# A minibinder against an archaeal PUA-like domain

The target is the rRNA small subunit methyltransferase F RNA-binding PUA-like domain-containing protein from Candidatus Woesearchaeota archaeon.

Target sequence: MKILNSRDKKHIMQLLKEQFGFSADLDYVFLMNTNNRIYLANRSIEKIDMQKMRIDTLGLYFGELYNNALRLSIEGAQLIAKHAEKNIVPLNKEQMLEWVTGNDISCTEQHDGFVIVTWEKDVLGCGKTKNGTLFNYVSKSRKLAVVNI

Starting binder: SEEDEERYRRLLRFLAERKGLSEEELREGEEKFREVFEKGRERKKSSNFVYDAVYVLNQFLKHKDRGAFLQ

Here is the predicted structure of the unmutated complex.
């Protein structure tokens, strides 16, 4: 896990602008692990002995950098959505229910790339559109269980 | 807020209907597993009503399934 410098942070901010039209400030320390996963932490973490901190207290899992693009976590998408200006895909009730169950969504618009998925006022996470399908990358642990009744 | 609470309960009903639960079954589960429901609602690091409702229903379904195997 490493703290990103100003140049790396600017790169992440540029991707957010390009992908989602996001141009507000993120006043956090950005951390990245060896798997290109990004965490956001409060500035006070720079003054804390990192050896005594547990991984679950380092910050918010924000997303993953892959092929010069960002795939956001649910929390990352929620944080960005307030000032995102493009690539937002609203779902209806039936699509929302499929999404939280872990299914991909048939999409009528061609928005190849990462998108922020919403239902009413709520953010459902980040997906990826390709050839009329919205692919669901939400973690298995966050989905509505498929367990039979 | 009370508006947020109404949104949350409306969503919980939609999820329960998707899983084939009646409102009576959901209400019974909520009463029986109040600590689980409250714990799910207290998990608000970055408040998200949809996934809070999903967590609550998952916990109820887990307990209901376990209860079916009891004596």
């Amino acid at each position: 896990m490493k703290i990103l410098n100003s140049r790396d942070k600017k790169h992440i901010m540029q991707l957010l602008k390009e992908q989602f039209g996001f141009s507000a400030d993120l006043d956090y320390v950005f951390l990245m692990n060896t798997n290109n996963r990004i965490y956001l932490a409060n500035r006070s973490i720079e003054k804390i002995d990192m050896q005594k901190m547990r991984i679950d207290t380092l910050g918010l899992y924000f997303g993953e950098l892959y092929n010069n693009a960002l795939r956001l976590s649910i929390e990352g998408a929620q944080l960005i959505a307030k000032h995102a200006e493009k690539n937002i895909v609203p779902l209806n009730k039936e699509q929302m229910l499929e999404w939280v169950t872990g299914n991909d969504i048939s999409c009528t618009e061609q928005h190849d790339g990462f998108v922020i998925v919403t239902w009413e006022k709520d953010v459902l996470g980040c997906g990826k559109t390709k050839n009329g399908t919205l692919f669901n990358y939400v973690s298995k642990s966050r989905k509505l269980a498929v367990v039979n009744i | 807020s009370e508006e947020d609470e109404e949104r949350y309960r409306r969503l919980l009903r939609f999820l329960a209907e998707r899983k084939g639960l009646s409102e009576e079954e959901l209400r019974e589960g909520e009463e029986k597993f109040r600590e689980v429901f409250e714990k799910g609602r207290e998990r608000k690091k970055s408040s998200n009503f949809v996934y809070d409702a999903v967590y609550v229903l998952n916990q109820f379904l887990k307990h209901k399934d376990r209860g079916a195997f009891l004596q």

All structures and binding effects here are computed, not measured, and may be mistaken.

## The surfaces facing helices 1 and 4

Round 1 makes Leu11Val/Tyr51Trp. In binder helix 1, Leu11 rests on target Met96 and Trp119. In helix 4, Tyr51 lies against target Ile74, Leu124 and Arg142, hydrogen bonding to Trp99 and the Leu124 backbone. Predicted binding improves, and this becomes the running best.

Val11 keeps only target Trp119. Trp51 gives up the Trp99 bond and Leu124 packing, but retains the backbone bond and reaches target Val100 and Val138. The larger ring may fill this hydrophobic site better, though neither change is tested alone.

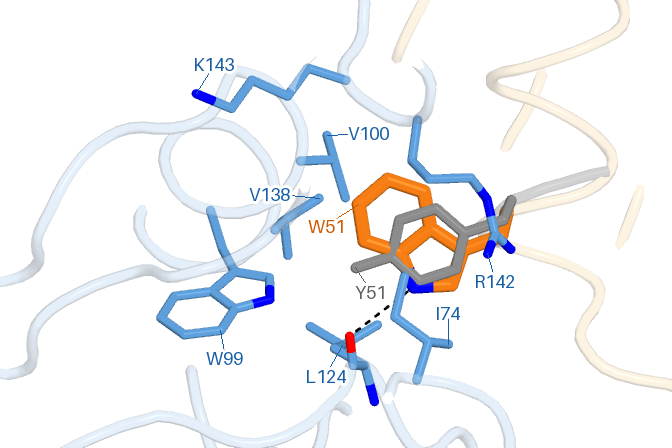
Tyr51Trp, old side chain gray and new orange, with target residues including Ile74, Trp99, Val100 and Val138 in blue. Each close-up shows one of several predicted models, with close polar atoms joined by dashes; the text counts only contacts that most of the models share.

Round 2 tries Arg7Lys/Val11Trp/Asn58Tyr. Binder Arg7 touches target Lys121 and pairs with Asp122, Val11 meets target Trp119, and Asn58 hydrogen bonds to the target backbone at Lys143 and Ala145. Modelled binding falls far behind the running best. No reliable placement emerges, so crowding by the new rings and loss of those backbone bonds are only possibilities.

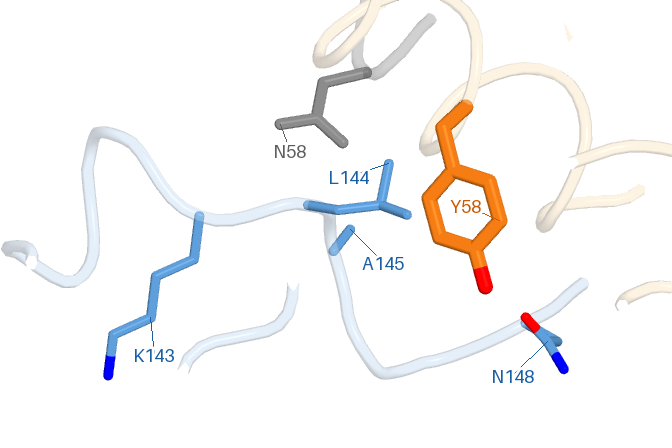
Asn58Tyr laid onto the earlier pose, beside target Lys143, Leu144 and Ala145.

Round 3 makes Arg10Lys/Glu17Lys/Lys19Asn. Binder Arg10 contacts target Trp119 and Glu120, and Glu17 grazes target Lys93. Lys19 lies along target Leu144, bonding to Asn148 and the Ala145 and Val146 backbone. The computed effect on binding is destabilizing. Lys10 preserves the Glu120 salt bridge, Lys17 has no steady partner, and Asn19 only brushes the target loop, probably being too short to replace lysine's hydrogen bonds.

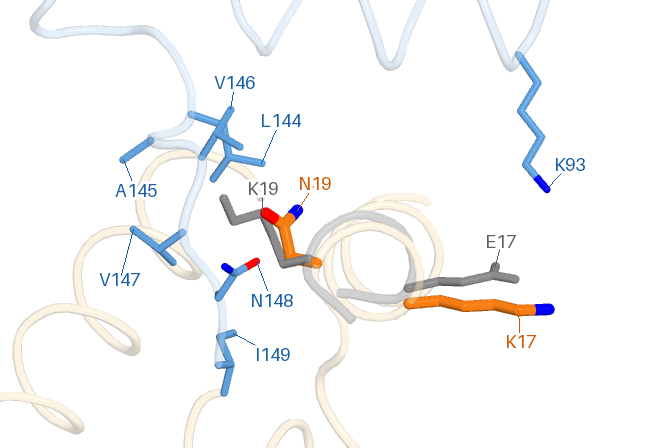
Lys19Asn and Glu17Lys, with target Lys93 and the stretch from Leu144 to Ile149.

## Around target Lys93, Leu97 and Val100

Round 4 introduces Phe14Ile/Trp51Tyr/Ala68Glu. Binder Phe14 leans on target Lys93 and Trp119, Trp51 occupies its hydrophobic site, and Ala68 has no steady contact. Predicted affinity is about unchanged, and the running best stays. Ile14 adds target Leu97, while Tyr51 loses target Val138 but recovers the Trp99 bond, suggesting a roughly even trade.

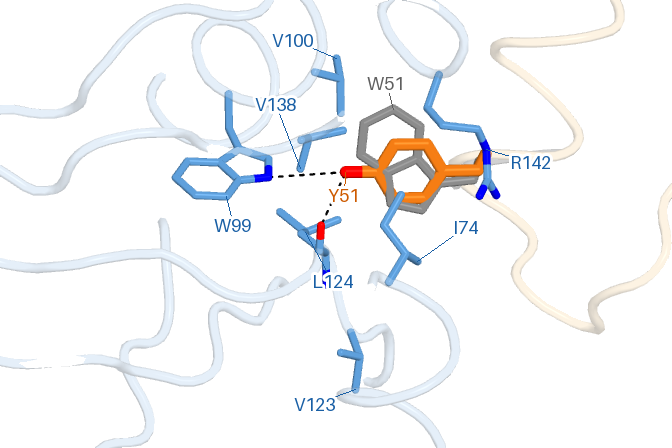
Trp51Tyr among target Ile74, Trp99, Val100 and Val138.

Round 5 pairs Phe14Glu/Trp51Tyr, replacing the same two aromatics, beside target Trp119 and Ile74 respectively. Predicted binding deteriorates. Glu14 forms a salt bridge with target Lys93 but leaves Trp119. Since Tyr51 makes the same contacts as in round 4, the likely cost is at position 14, where a charge pair seems a poor substitute for hydrophobic packing.

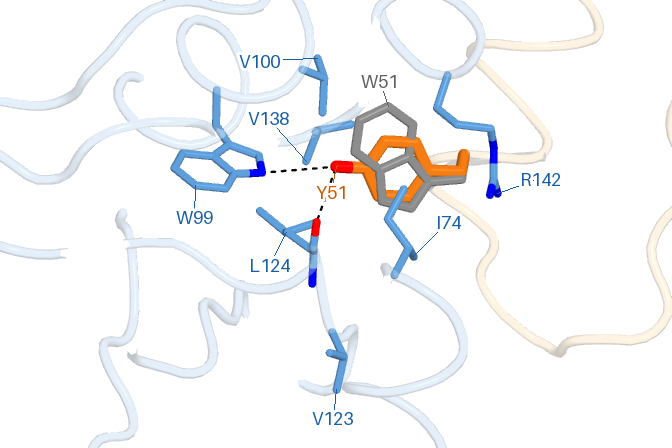
Trp51Tyr with target Trp99, Leu124 and Arg142.

Round 6 tests Val50Met/Trp51Leu. Binder Val50 nestles against target Trp119, Asp122 and Leu124, next to the Trp51 site. In the model, binding trails the running best badly, with no dependable bound arrangement. Leucine lacks the ring's broad face and hydrogen bond donor, and methionine may crowd the valine's space; either could be responsible.

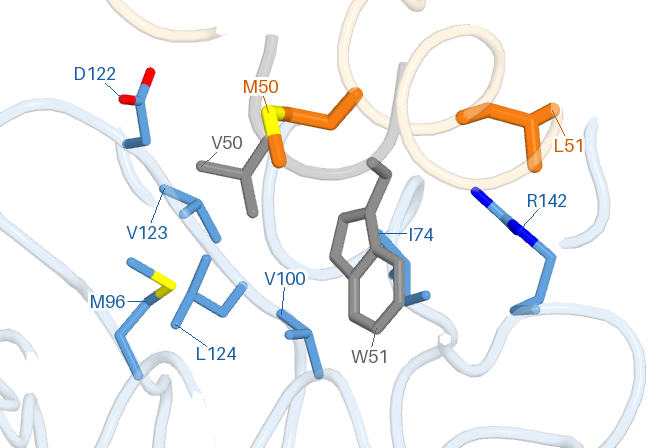
Trp51Leu and Val50Met laid onto the earlier pose, near target Ile74, Asp122 and Leu124.

Round 7 makes Phe14Ile/Arg18Tyr/Phe49Ile. Binder Phe14 touches target Lys93 and Trp119, and Phe49 skims target Asp122. Arg18 lies on target Leu97, pairs with Glu98 and hydrogen bonds to Thr101. The combination is predicted to stabilize binding and becomes the running best.

Both isoleucines keep their predecessors' contacts. Tyr18 loses the polar links but spans target Leu97 and Leu144. Covering two leucines with a ring is a plausible gain, although the three changes cannot be separated.

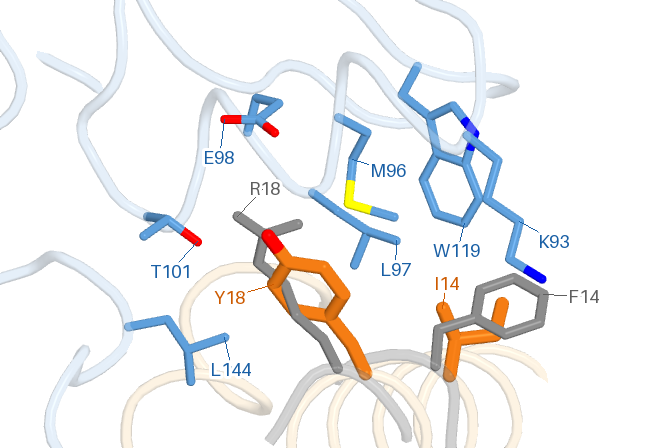
Arg18Tyr and Phe14Ile, with target Lys93, Leu97, Glu98, Trp119 and Leu144.

## Helix 4 and the target's C-terminal stretch

Round 8 introduces Val54Met/Asp65Tyr. Binder Val54 sits against target Val100 and Leu144, while Asp65 grazes target Val147 and Ile149. Computed affinity decreases. Met54 adds target Lys143, Tyr65 finds no steady partner, and binder Tyr18 loses Leu144. Perhaps the longer side chain at 54 disturbs neighbouring packing.

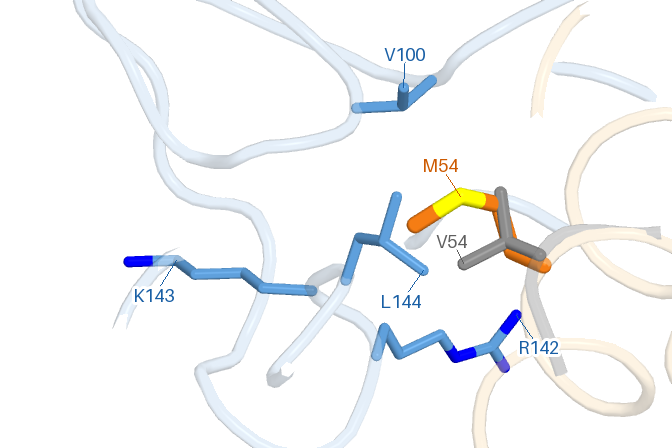
Val54Met beside target Val100, Arg142, Lys143 and Leu144.

Round 9 tries Val50Ala/Trp51Glu/Asp65Glu, altering the binder pair that covers target Trp119, Leu124, Ile74 and Val100, plus the peripheral Asp65. Predicted binding deteriorates sharply. Ala50 contacts only target Asp122, Glu51 only forms a salt bridge with target Arg142, and Glu65 remains marginal. The binder loop also loses its hydrogen bonds to target Gln78. Stripping away so much hydrophobic contact probably outweighs the new charge pair.

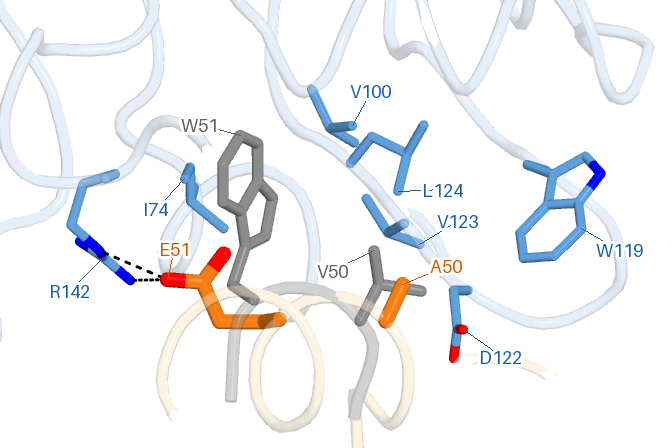
Trp51Glu and Val50Ala, with target Ile74, Trp119, Asp122 and Arg142.

Round 10 makes Tyr8Phe/Val54Tyr/Asn58Gln. Binder Tyr8 has no steady contact, Val54 meets target Val100 and Leu144, and Asn58 holds the target backbone at Lys143 and Ala145. Modelled binding falls short of the running best. Tyr54 exchanges Leu144 for target Thr101 and Lys143, and both Gln58 and binder Lys19 lose their backbone bonds. Added bulk at 54 or length at 58 may misalign this edge.

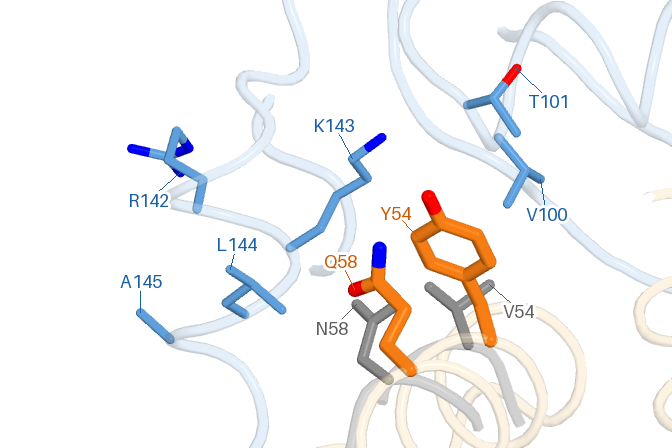
Val54Tyr and Asn58Gln near target Val100, Thr101, Lys143, Leu144 and Ala145.

## The aromatic contacts and the charged rim

Round 11 tests Tyr18Arg/Trp51Tyr. Binder Tyr18 spans target Leu97 and Leu144, and Trp51 reaches target Val138. The predicted effect is neutral, so the running best stays. Arg18 regains its salt bridge to target Glu98, and Tyr51 its bond to target Trp99. Polar contacts may offset lost packing, which cautions against crediting the earlier gains to Tyr18 or Trp51 alone.

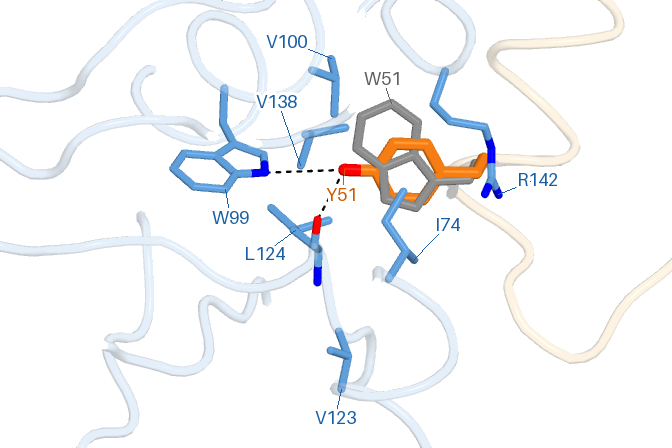
Trp51Tyr surrounded by target Ile74, Trp99, Leu124 and Val138.

Round 12 introduces Arg7Pro/Asp65Ser. Binder Arg7 pairs with target Asp122, and Asp65 brushes the target's tail. Expected affinity is essentially unchanged, and neither change is kept. Neither new residue contacts the target steadily, suggesting that this salt bridge contributes little, as is common for exposed ones.

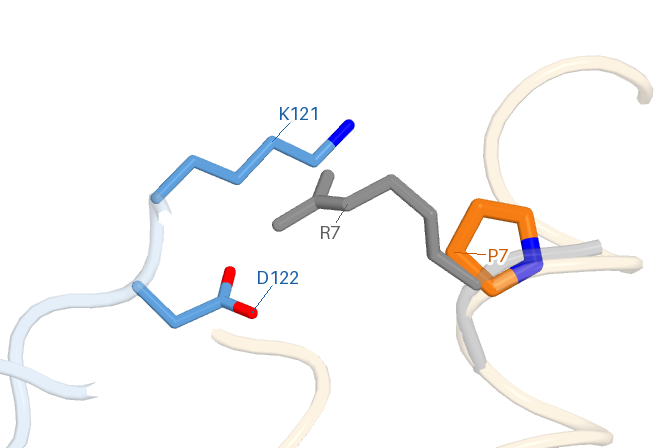
Arg7Pro opposite target Lys121 and Asp122.

Round 13 makes Leu12Ile/Trp51Tyr. Binder Leu12 has no lasting target contact, while Trp51 lies against target Ile74, Val100, Val138 and Arg142. Predicted binding holds steady, leaving the running best in place. Ile12 also lacks a partner, and Tyr51 again bonds to target Trp99 and the Leu124 backbone. This is the clearest hint that either ring serves at 51.

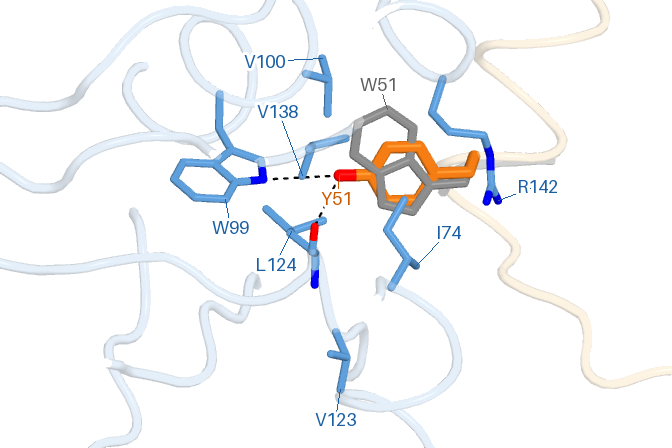
Trp51Tyr alongside target Trp99, Val100, Leu124 and Arg142.

## Around target Trp119, Asp122 and Leu124

Round 14 tries Tyr18Phe/Val50Arg. Binder Tyr18 covers target Leu97 and Leu144, and Val50 meets target Trp119, Asp122 and Leu124. Computed binding lags far behind the running best, without a trustworthy pose. Phenylalanine removes only a hydroxyl, so the likelier cause is a long, charged arginine in a largely hydrophobic spot, despite the nearby aspartate.

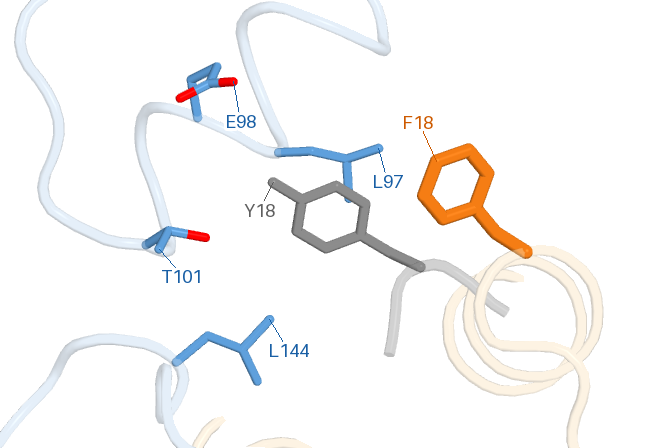
Tyr18Phe laid onto the earlier pose, with target Leu97, Glu98, Thr101 and Leu144.

Round 15 tests Leu15His/Trp51Ala/Asp65Ala. Binder Leu15 lightly touches target Leu97, Val100 and Leu144, Trp51 fills the site by target Ile74, and Asp65 skims the tail. The changes are predicted to be strongly destabilizing for binding. The binder cannot be placed with confidence; emptying the aromatic site is the natural suspect, though His15 may contribute.

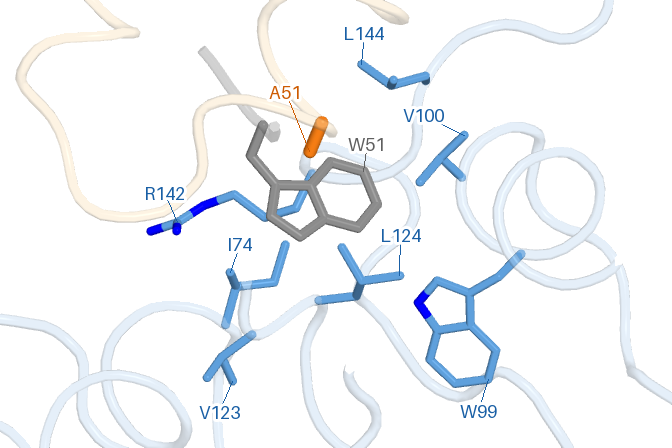
Trp51Ala with target Ile74, Val100, Leu124 and Arg142.

Round 16 introduces Asn48Glu/Val50Tyr. In the binder loop, Asn48 hydrogen bonds to target Gln78 and the Val123 backbone, while Val50 rests on target Trp119, Asp122 and Leu124. Predicted affinity drops steeply. Glu48 loses those bonds and sits near target Glu75, probably repelling it. Tyr50 adds target Met96 and Val100, but binder helix 1 loses contacts, as though the ring wedges it away.

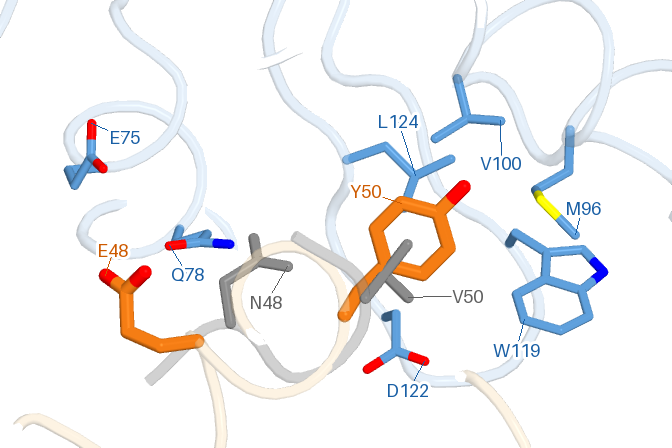
Val50Tyr and Asn48Glu, with target Glu75, Gln78, Met96, Val100 and Trp119.

## The whole interface

The overall best is the round 7 design, carrying Leu11Val/Phe14Ile/Arg18Tyr/Phe49Ile/Tyr51Trp. It is predicted to bind better than the start, with a confidently modelled interface.

Final binder: SEEDEERYRRVLRILAEYKGLSEEELREGEEKFREVFEKGRERKKSSNIVWDAVYVLNQFLKHKDRGAFLQ

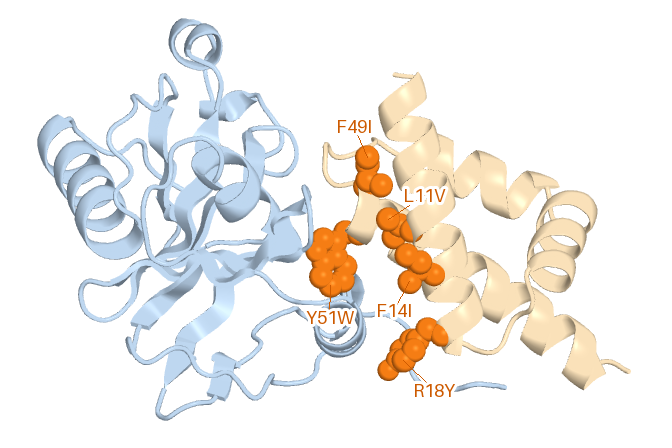
The final complex, target pale blue and binder pale orange, with side chains that differ from the start as orange spheres.

The predictions favor a binder centred on helix 4: a hydrogen-bonding aromatic, tryptophan or tyrosine, at 51, with compact valines at 50 and 54. Around these, binder Asn48, Asn58 and Lys19 hydrogen bond to the target backbone. Helix 1 appears to want hydrophobic side chains at 11 and 14 against target Trp119, and accepts tyrosine or arginine at 18. Binder positions 7, 12, 65 and 68 look tolerant.

Because changes always come in groups, each warning is an inference. The predictions argue against losing the ring at 51, enlarging 50, 54 or 58, shortening Lys19, or placing acidic residues at 14, 48 or 51, even where a new salt bridge forms.